# Side-chain replacements in a minibinder against a DUF4340 protein

The target was a DUF4340 domain-containing protein from Anaerolineae, possibly a single domain of it: MNELIEVTYTSDAGSILPELQWHEEIIVNEDAVTFLRNGKTPDTKVNAGTWNVQTDEKTLQALFSALKNVDCANIKRIEPTDPPDGGGTETYILRFADETTCSLYFDPGTSYENGDFVVKPVQNFMQALAFPPEALNRYID

The starting design was a 63-residue minibinder: MLEKRKEIAKEILQKMFEESPFGKGNTLEYILFKAQIEMVESEEELREFMDFLFELFEERKRQ

Predicted starting complex, target first:
């Protein structure tokens, strides 16, 4: 009934110069993997774009199979007591057919009880992706 | 020879991320840096990239 239809990973730069600040997303549905990167200013140094990312069907199916039965109610945010300075942020978002979502937001020092049921499958999946060479450099020469 | 040096560079990259205070917040960055190591075409390019990474991580420690 409550089918997983989309997985999104995001990554944002920490506190750095505005023209170097980036936002990156990997968006996964049953058919495709999209990677995008944006800068934050008109004079950005960021290599902005949107790319299709190659993977095989088995890798894609393994991701959705690992995540389809995740019990989002049992995933609990643990607030940092003394968060580190700097560092970027990450998000992991599962979107289901009934429009509900399961979202993990990692600012520096944050963890989630039972969060690895989402984090590890997504990280394993991303390590198997074949990024286009033109997307690898975060910054324009 | 270049491929052997790339494998060593990837091991160094892994250690740099494991020892970094920014660990979990850098998942995609690690993946992209690893792919960049794989795509270099010469030992000079590899050395320049690894020098960039060392300088980047040193700057992050000062933050």
């Amino acid at each position: 009934m409550n089918e997983l239809i989309e997985v999104t990973y995001t990554s944002d730069a920490g506190s750095i110069l505005p023209e170097l600040q980036w936002h990156e997303e990997i968006i996964v549905n049953e058919d495709a993997v999209t990677f995008l990167r944006n800068g934050k200013t008109p004079d950005t140094k960021v290599n902005a774009g949107t790319w299709n990312v190659q993977t095989d069907e088995k890798t894609l199916q393994a991701l959705f199979s690992a995540l389809k039965n995740v019990d989002c109610a049992n995933i609990k945010r643990i607030e940092p007591t003394d968060p580190p300075d700097g560092g970027g942020t990450e998000t992991y978002i599962l979107r289901f057919a009934d429009e509900t979502t399961c979202s993990l937001y990692f600012d520096p020092g944050t963890s989630y009880e039972n969060g690895d049921f989402v984090v590890k499958p997504v990280q394993n999946f991303m390590q198997a992706l074949a990024f286009p060479p033109e997307a690898l450099n975060r910054y324009i020469d | 020879m270049l491929e052997k040096r790339k494998e060593i560079a990837k091991e160094i990259l892994q250690k740099m991320f494991e020892e970094s205070p920014f660990g979990k917040g850098n998942t995609l960055e690690y993946i992209l840096f690893k792919a960049q190591i794989e795509m270099v075409e010469s030992e000079e390019e590899l050395r320049e990239f690894m020098d960039f990474l060392f300088e980047l991580f040193e700057e992050r420690k000062r933050q």

The site combined the target's strand residues Tyr9, Glu24, Ile26, Phe35 and Glu90 with a stretch from Gln123 to Arg138 and a glycine-rich loop around Gly87. The binder met it with helix 2 and the preceding loop. All structures and binding outcomes here are predictions, with no affinity measurements behind them. Each candidate was made from and compared with the baseline, the best design up to that point.

## 1. L28Q

L28Q caused a large predicted loss. The binder's Leu28 had nestled among the target's Tyr9, Glu24, Ile26, Phe35 and Phe131, its backbone hydrogen-bonded to Tyr9. With glutamine, no reliable complex could be modelled, probably because a polar amide is costly to bury in a mostly hydrophobic pocket.

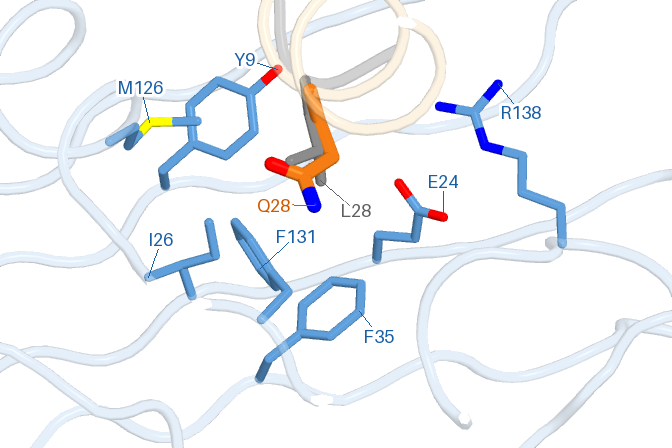
L28Q beside target Tyr9, Ile26, Phe35 and Phe131, with the old side chain gray, the new one orange and target residues blue. Each close-up shows one of several predicted models, with close polar atoms joined by dashes; the text follows the consensus of the predictions, so the two can differ.

## 2. F22Y

Predicted binding was essentially unchanged by F22Y. Like phenylalanine, tyrosine in the binder's loop lay against the target's Gly86 and Gly87, and it added a hydrogen bond to the backbone of Asp85. An exposed bond may gain little over bonding to water, and binder Met39 also lost contact with target Leu136. The baseline was kept.

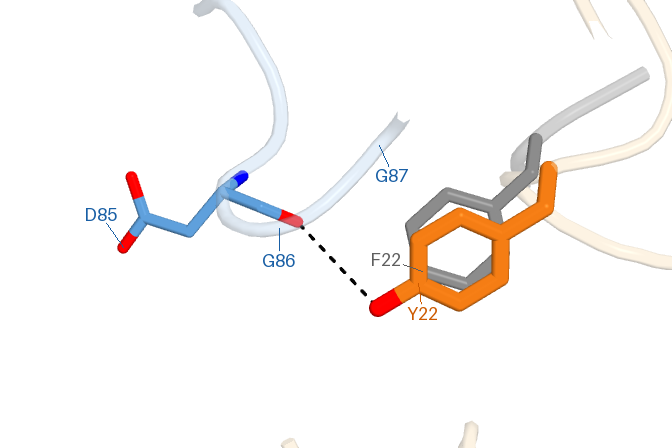
F22Y near target Asp85, Gly86 and Gly87.

## 3. L28M/L32S

The L28M/L32S candidate ranked lower. Methionine stayed in the pocket but lost the contacts with target Tyr9. Serine gave up leucine's packing against target Phe131, instead touching Leu136 and bonding to its backbone. The binder shifted, forming hydrogen bonds elsewhere while its Phe22 left the glycine-rich loop. Poorer hydrophobic packing was a plausible cause, though neither replacement could be blamed alone.

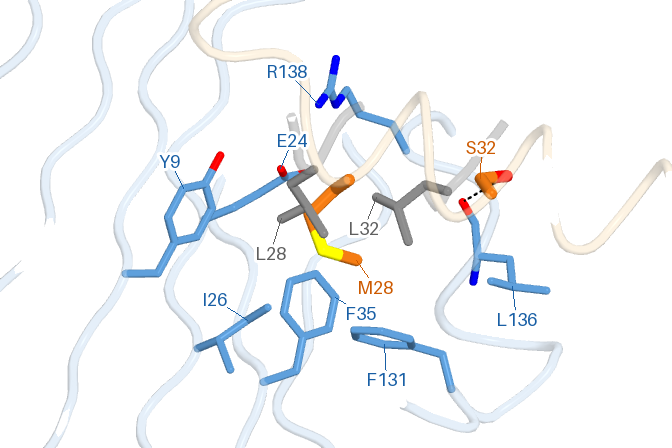
L28M/L32S with target Tyr9, Phe35, Phe131 and Leu136.

## 4. L28H/A35V

Computed binding went down sharply with L28H/A35V, and the binder's placement became uncertain. Histidine brought a rigid, polar ring to the Leu28 pocket, while valine added branching where Ala35 had touched target Leu136. The pocket mismatch seemed the likelier problem, but the pair did not separate the two effects.

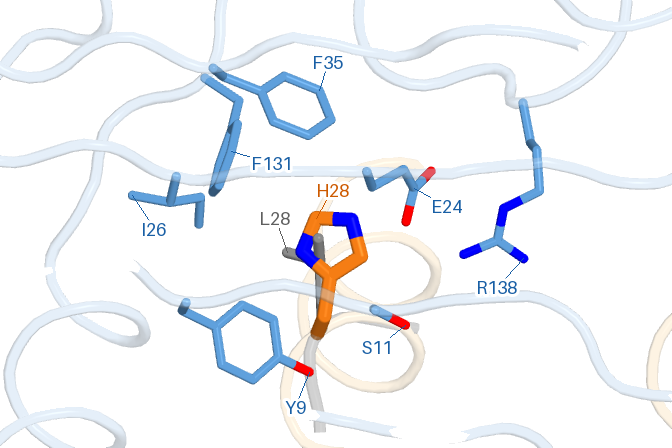
L28H laid onto the earlier pose, among target Tyr9, Glu24, Ile26 and Phe131.

## 5. M39A/E55D

M39A/E55D left predicted affinity about level. The binder's Met39 had rested on target Pro133 and Leu136, whereas alanine only grazed Leu136. Position 55, in helix 3, made no lasting target contact with either acid. The methionine's packing therefore appeared dispensable, but the baseline remained in place.

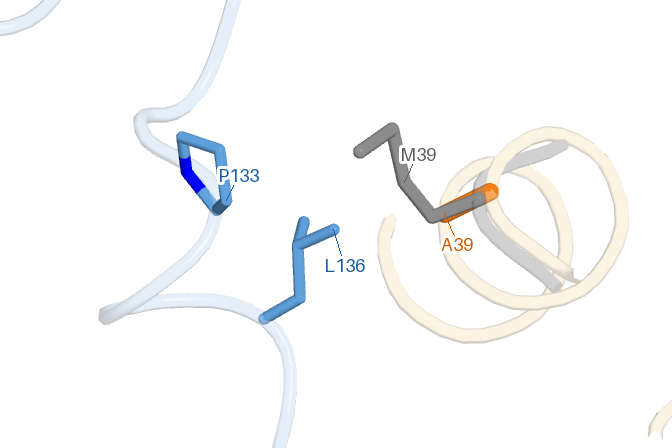
M39A beside target Pro133 and Leu136.

## 6. L28M/E29Q/A35P

Predicted binding was reduced by L28M/E29Q/A35P. Methionine kept most pocket contacts but lost target Glu24 and the hydrogen bond to Tyr9. Neutral glutamine could not sustain Glu29's salt bridge with target Arg138. Proline still touched target Leu136, but it lacks the backbone NH that a helix uses and may have disturbed helix 2, where Gln36 and Met39 also lost contacts. Any of the three could have contributed.

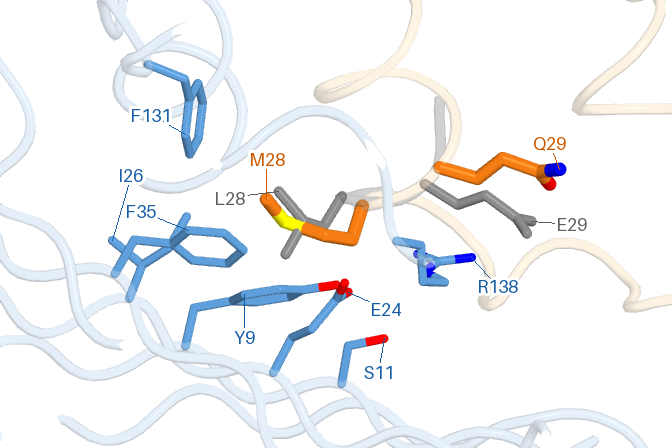
L28M and E29Q with target Tyr9, Phe35, Phe131 and Arg138.

## 7. E29K/I31M

E29K/I31M ranked far lower and yielded no dependable bound structure. Lysine put a positive charge where glutamate had paired with target Arg138, and flexible methionine replaced an isoleucine lying against target Met126 and Gln127. Charge repulsion was a reasonable explanation, although it was not tested alone.

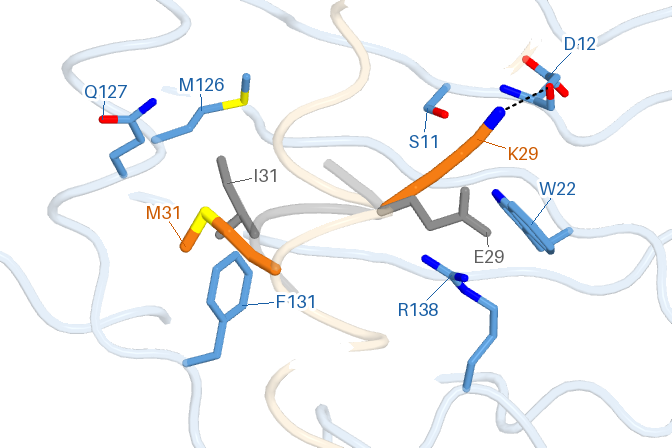
E29K/I31M with target Met126, Gln127 and Arg138.

## 8. L28V/L32K/M39S

A large predicted loss followed L28V/L32K/M39S, for which no convincing arrangement emerged. Valine shortened the pocket residue, lysine introduced charge where leucine had covered target Phe131, and serine removed the methionine beside target Pro133 and Leu136. Since shortening Met39 had been tolerated in candidate 5, suspicion fell mainly on the other two replacements.

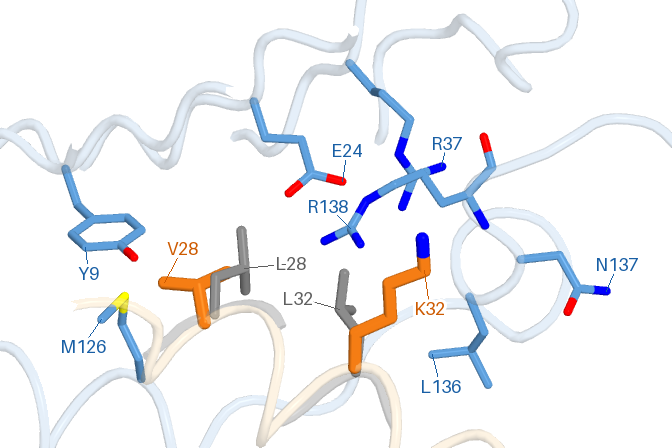
L28V and L32K laid onto the earlier pose, near target Tyr9, Met126, Leu136 and Arg138.

## 9. I31L/Q36L

Predicted affinity was higher with I31L/Q36L. Leu31 kept isoleucine's contacts with target Met126 and Gln127. Leu36 lost glutamine's hydrogen bond to target Asn137 but lay against both that residue and Leu136. The binder's Leu28 now also reached target Met126, and its Leu32 reached Leu136. Leucine favors helices and suits nonpolar surfaces, so either replacement could have helped. This candidate became the baseline.

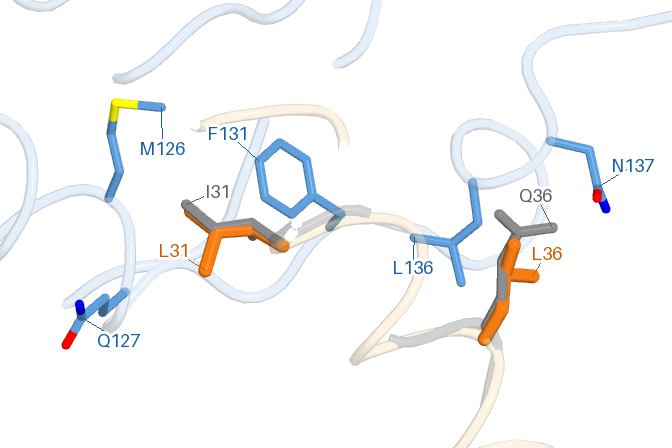
I31L/Q36L against target Met126, Gln127, Leu136 and Asn137.

## 10. K34R/A35D

K34R/A35D made little difference to computed binding. Lys34 had held no persistent target contact, whereas arginine bonded to the backbone of target Gln127. Aspartate touched target Leu136, as alanine had. Binder Leu28 lost its contact with target Met126, while binder Arg60 was no longer close to the like-charged target Arg138. These changes may have offset one another, and the pair was not retained at this step.

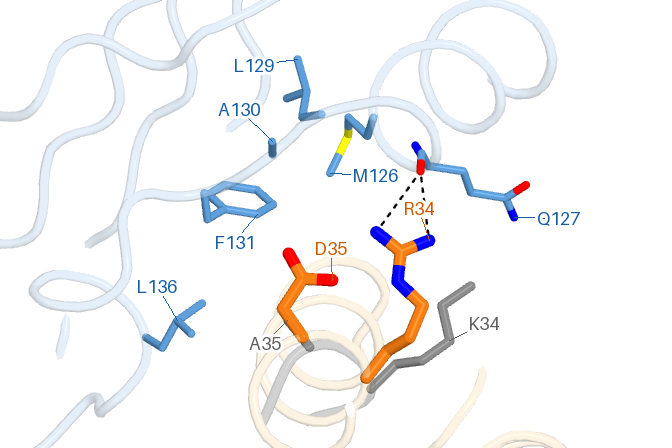
K34R/A35D near target Gln127, Phe131 and Leu136.

## 11. L28Q

On the I31L/Q36L baseline, L28Q gave a steep predicted loss. Leucine had contacted target Tyr9, Glu24, Phe35, Met126 and Phe131, and with glutamine the complex again could not be modelled reliably. The added leucines evidently did not compensate for a polar group in the pocket.

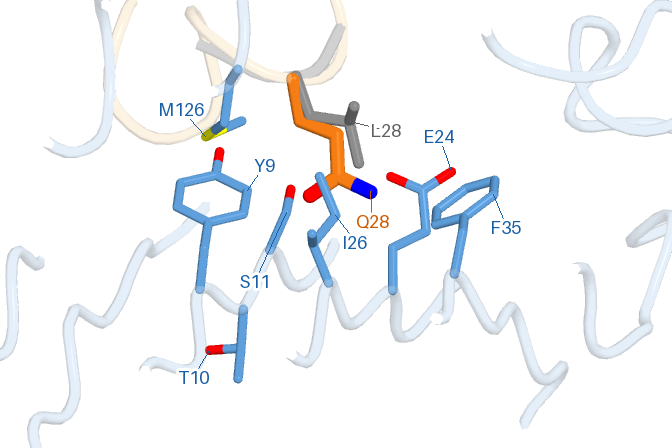
L28Q laid onto the earlier pose, among target Tyr9, Glu24, Phe35 and Met126.

## 12. F22P/K34R/A35D

F22P/K34R/A35D ranked higher. Proline met target Pro84, where phenylalanine had touched Gly87, while Arg34 and Asp35 made the contacts seen in candidate 10. The binder shifted: its Gly23 formed a backbone-to-backbone hydrogen bond with target Gly88, and its Asn26 bonded to target Ser11 and touched Glu90. Its Thr27 lost contact with target Tyr9 and Glu90.

Only F22P distinguished this candidate from candidate 10, so proline accounted for the predicted gain in this background, perhaps by restraining the loop in a suitable shape. All three replacements were carried forward.

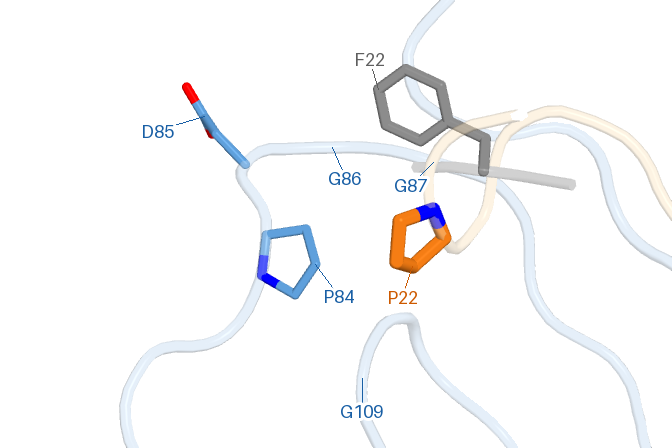
F22P beside target Pro84, Asp85, Gly86 and Gly87.

## 13. L28N

With L28N, predicted affinity was much lower. Asparagine touched target Tyr9 and hydrogen-bonded to Glu24, but lost leucine's contacts with Phe35 and Phe131. Binder Thr27 also stopped packing against target Gln123. The new polar bond apparently could not repay the loss of aromatic contacts.

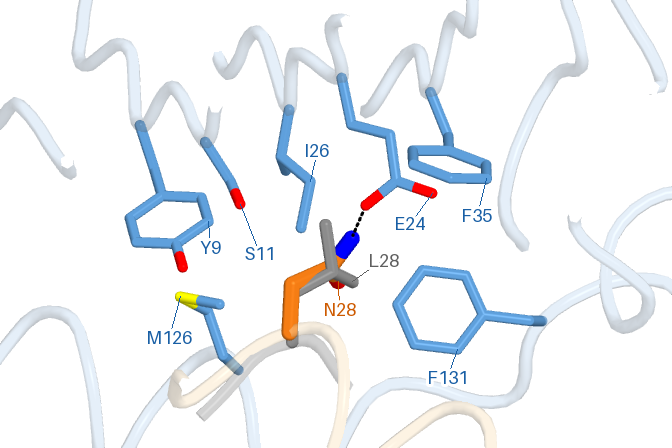
L28N among target Tyr9, Glu24, Phe35 and Phe131.

## 14. L28H

L28H greatly reduced predicted binding. Leucine had fitted against target Tyr9, Glu24, Phe35 and Phe131, whereas the histidine candidate had no well-defined position on the target. Histidine was thus sufficient for a large predicted loss in this background, without the A35V that accompanied it in candidate 4.

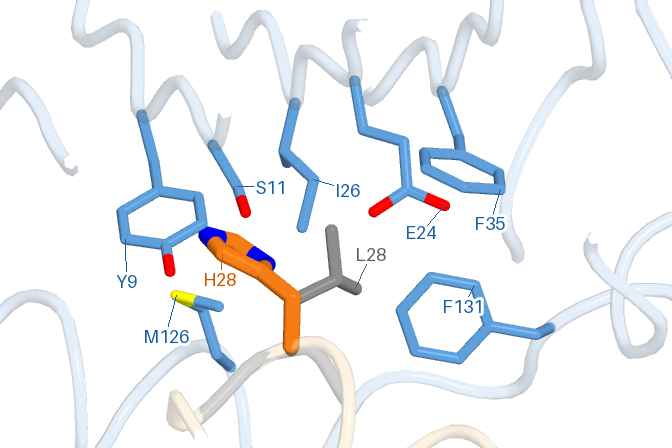
L28H laid onto the earlier pose, among target Tyr9, Glu24, Phe35 and Phe131.

## 15. Y30F/L31F

The Y30F/L31F candidate ranked far lower. Tyr30 had only brushed target Gln127, and phenylalanine there made no lasting contact. Phe31 kept leucine's contacts with target Met126 and Gln127 but lost Phe131. A rigid ring may have fitted this surface poorly, yet binder Thr27 and Leu28 gained backbone hydrogen bonds, and the contacts did not explain so large a drop.

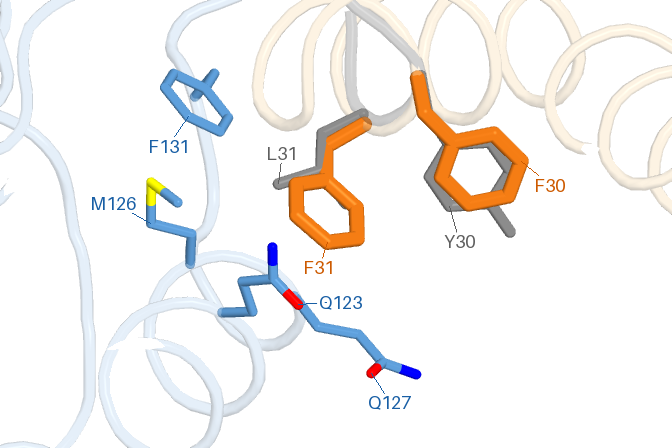
Y30F/L31F near target Gln123, Met126, Gln127 and Phe131.

## 16. T27I

Computed binding went up with T27I. Threonine had hydrogen-bonded to target Gln123 and touched both it and Met126. Isoleucine gave up the bond, kept the packing and reached target Tyr9, probably extending the hydrophobic patch beside the pocket. Binder Leu28 regained target Ile26, and binder Arg34 and Asp35 bonded to the backbones of target Leu129 and Phe131, respectively. Although binder Asn26 lost its bond to target Ser11, this candidate became the baseline.

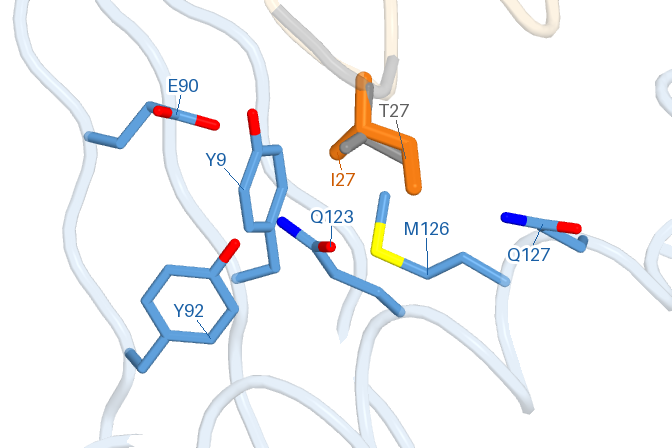
T27I with target Tyr9, Gln123 and Met126.

## 17. P22F/L31Y/D35R

P22F/L31Y/D35R brought a large predicted loss, with no trustworthy model of the complex. It removed the proline touching target Pro84 and Pro108, put a polar aromatic ring where leucine had met target Met126, Gln127 and Phe131, and reversed the charge of the aspartate bonded to Phe131's backbone. The individual effects could not be separated.

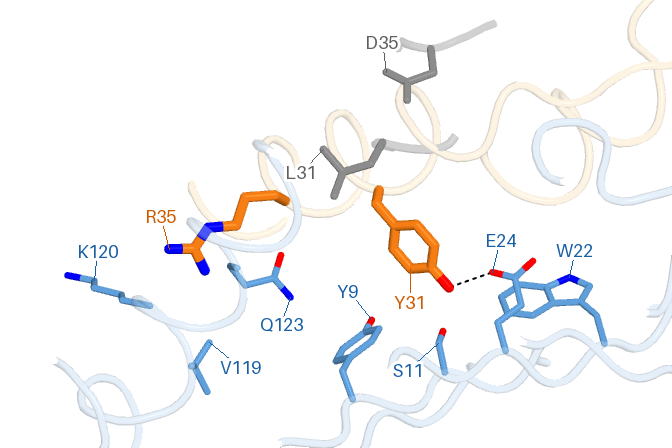
L31Y and D35R with target Tyr9, Trp22, Glu24 and Gln123.

## The final design and the target's preferences

The best design was candidate 16, carrying F22P/T27I/I31L/K34R/A35D/Q36L: MLEKRKEIAKEILQKMFEESPPGKGNILEYLLFRDLIEMVESEEELREFMDFLFELFEERKRQ

It ranked far higher than the starting design, and its interface was predicted with confidence.

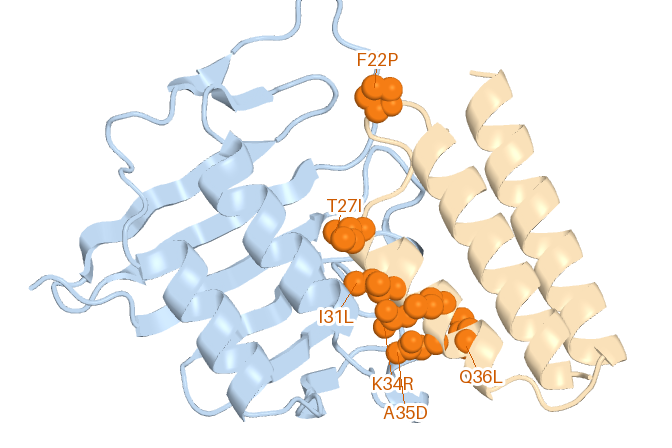
The final complex, with the target pale blue, the binder pale orange and side chains that differ from the start as orange spheres.

The predictions favored a hydrophobic face on helix 2, centered on Leu28 in the pocket formed by target Tyr9, Glu24, Ile26, Phe35 and Phe131. Isoleucine was preferred to threonine at binder position 27, beside target Tyr9 and Met126. Leucines at 31, 32 and 36 continued this face across target Met126, Phe131 and Leu136, although none was tested alone.

Around that core, the models favored proline at binder position 22, against target Pro84 and Pro108, and retained Glu29 opposite target Arg138. Binder Arg34 and Asp35 bonded to the target's backbone but showed no predicted benefit when introduced as a pair, and Met39 appeared to matter little.

The clearest thing to avoid was a polar residue at binder position 28, where glutamine, asparagine and histidine each caused a large predicted loss. Evidence from combined replacements also argued, less firmly, against methionine or valine at 28, loss of the negative charge at 29, aromatic rings at 31, polar residues at 32, and proline within helix 2.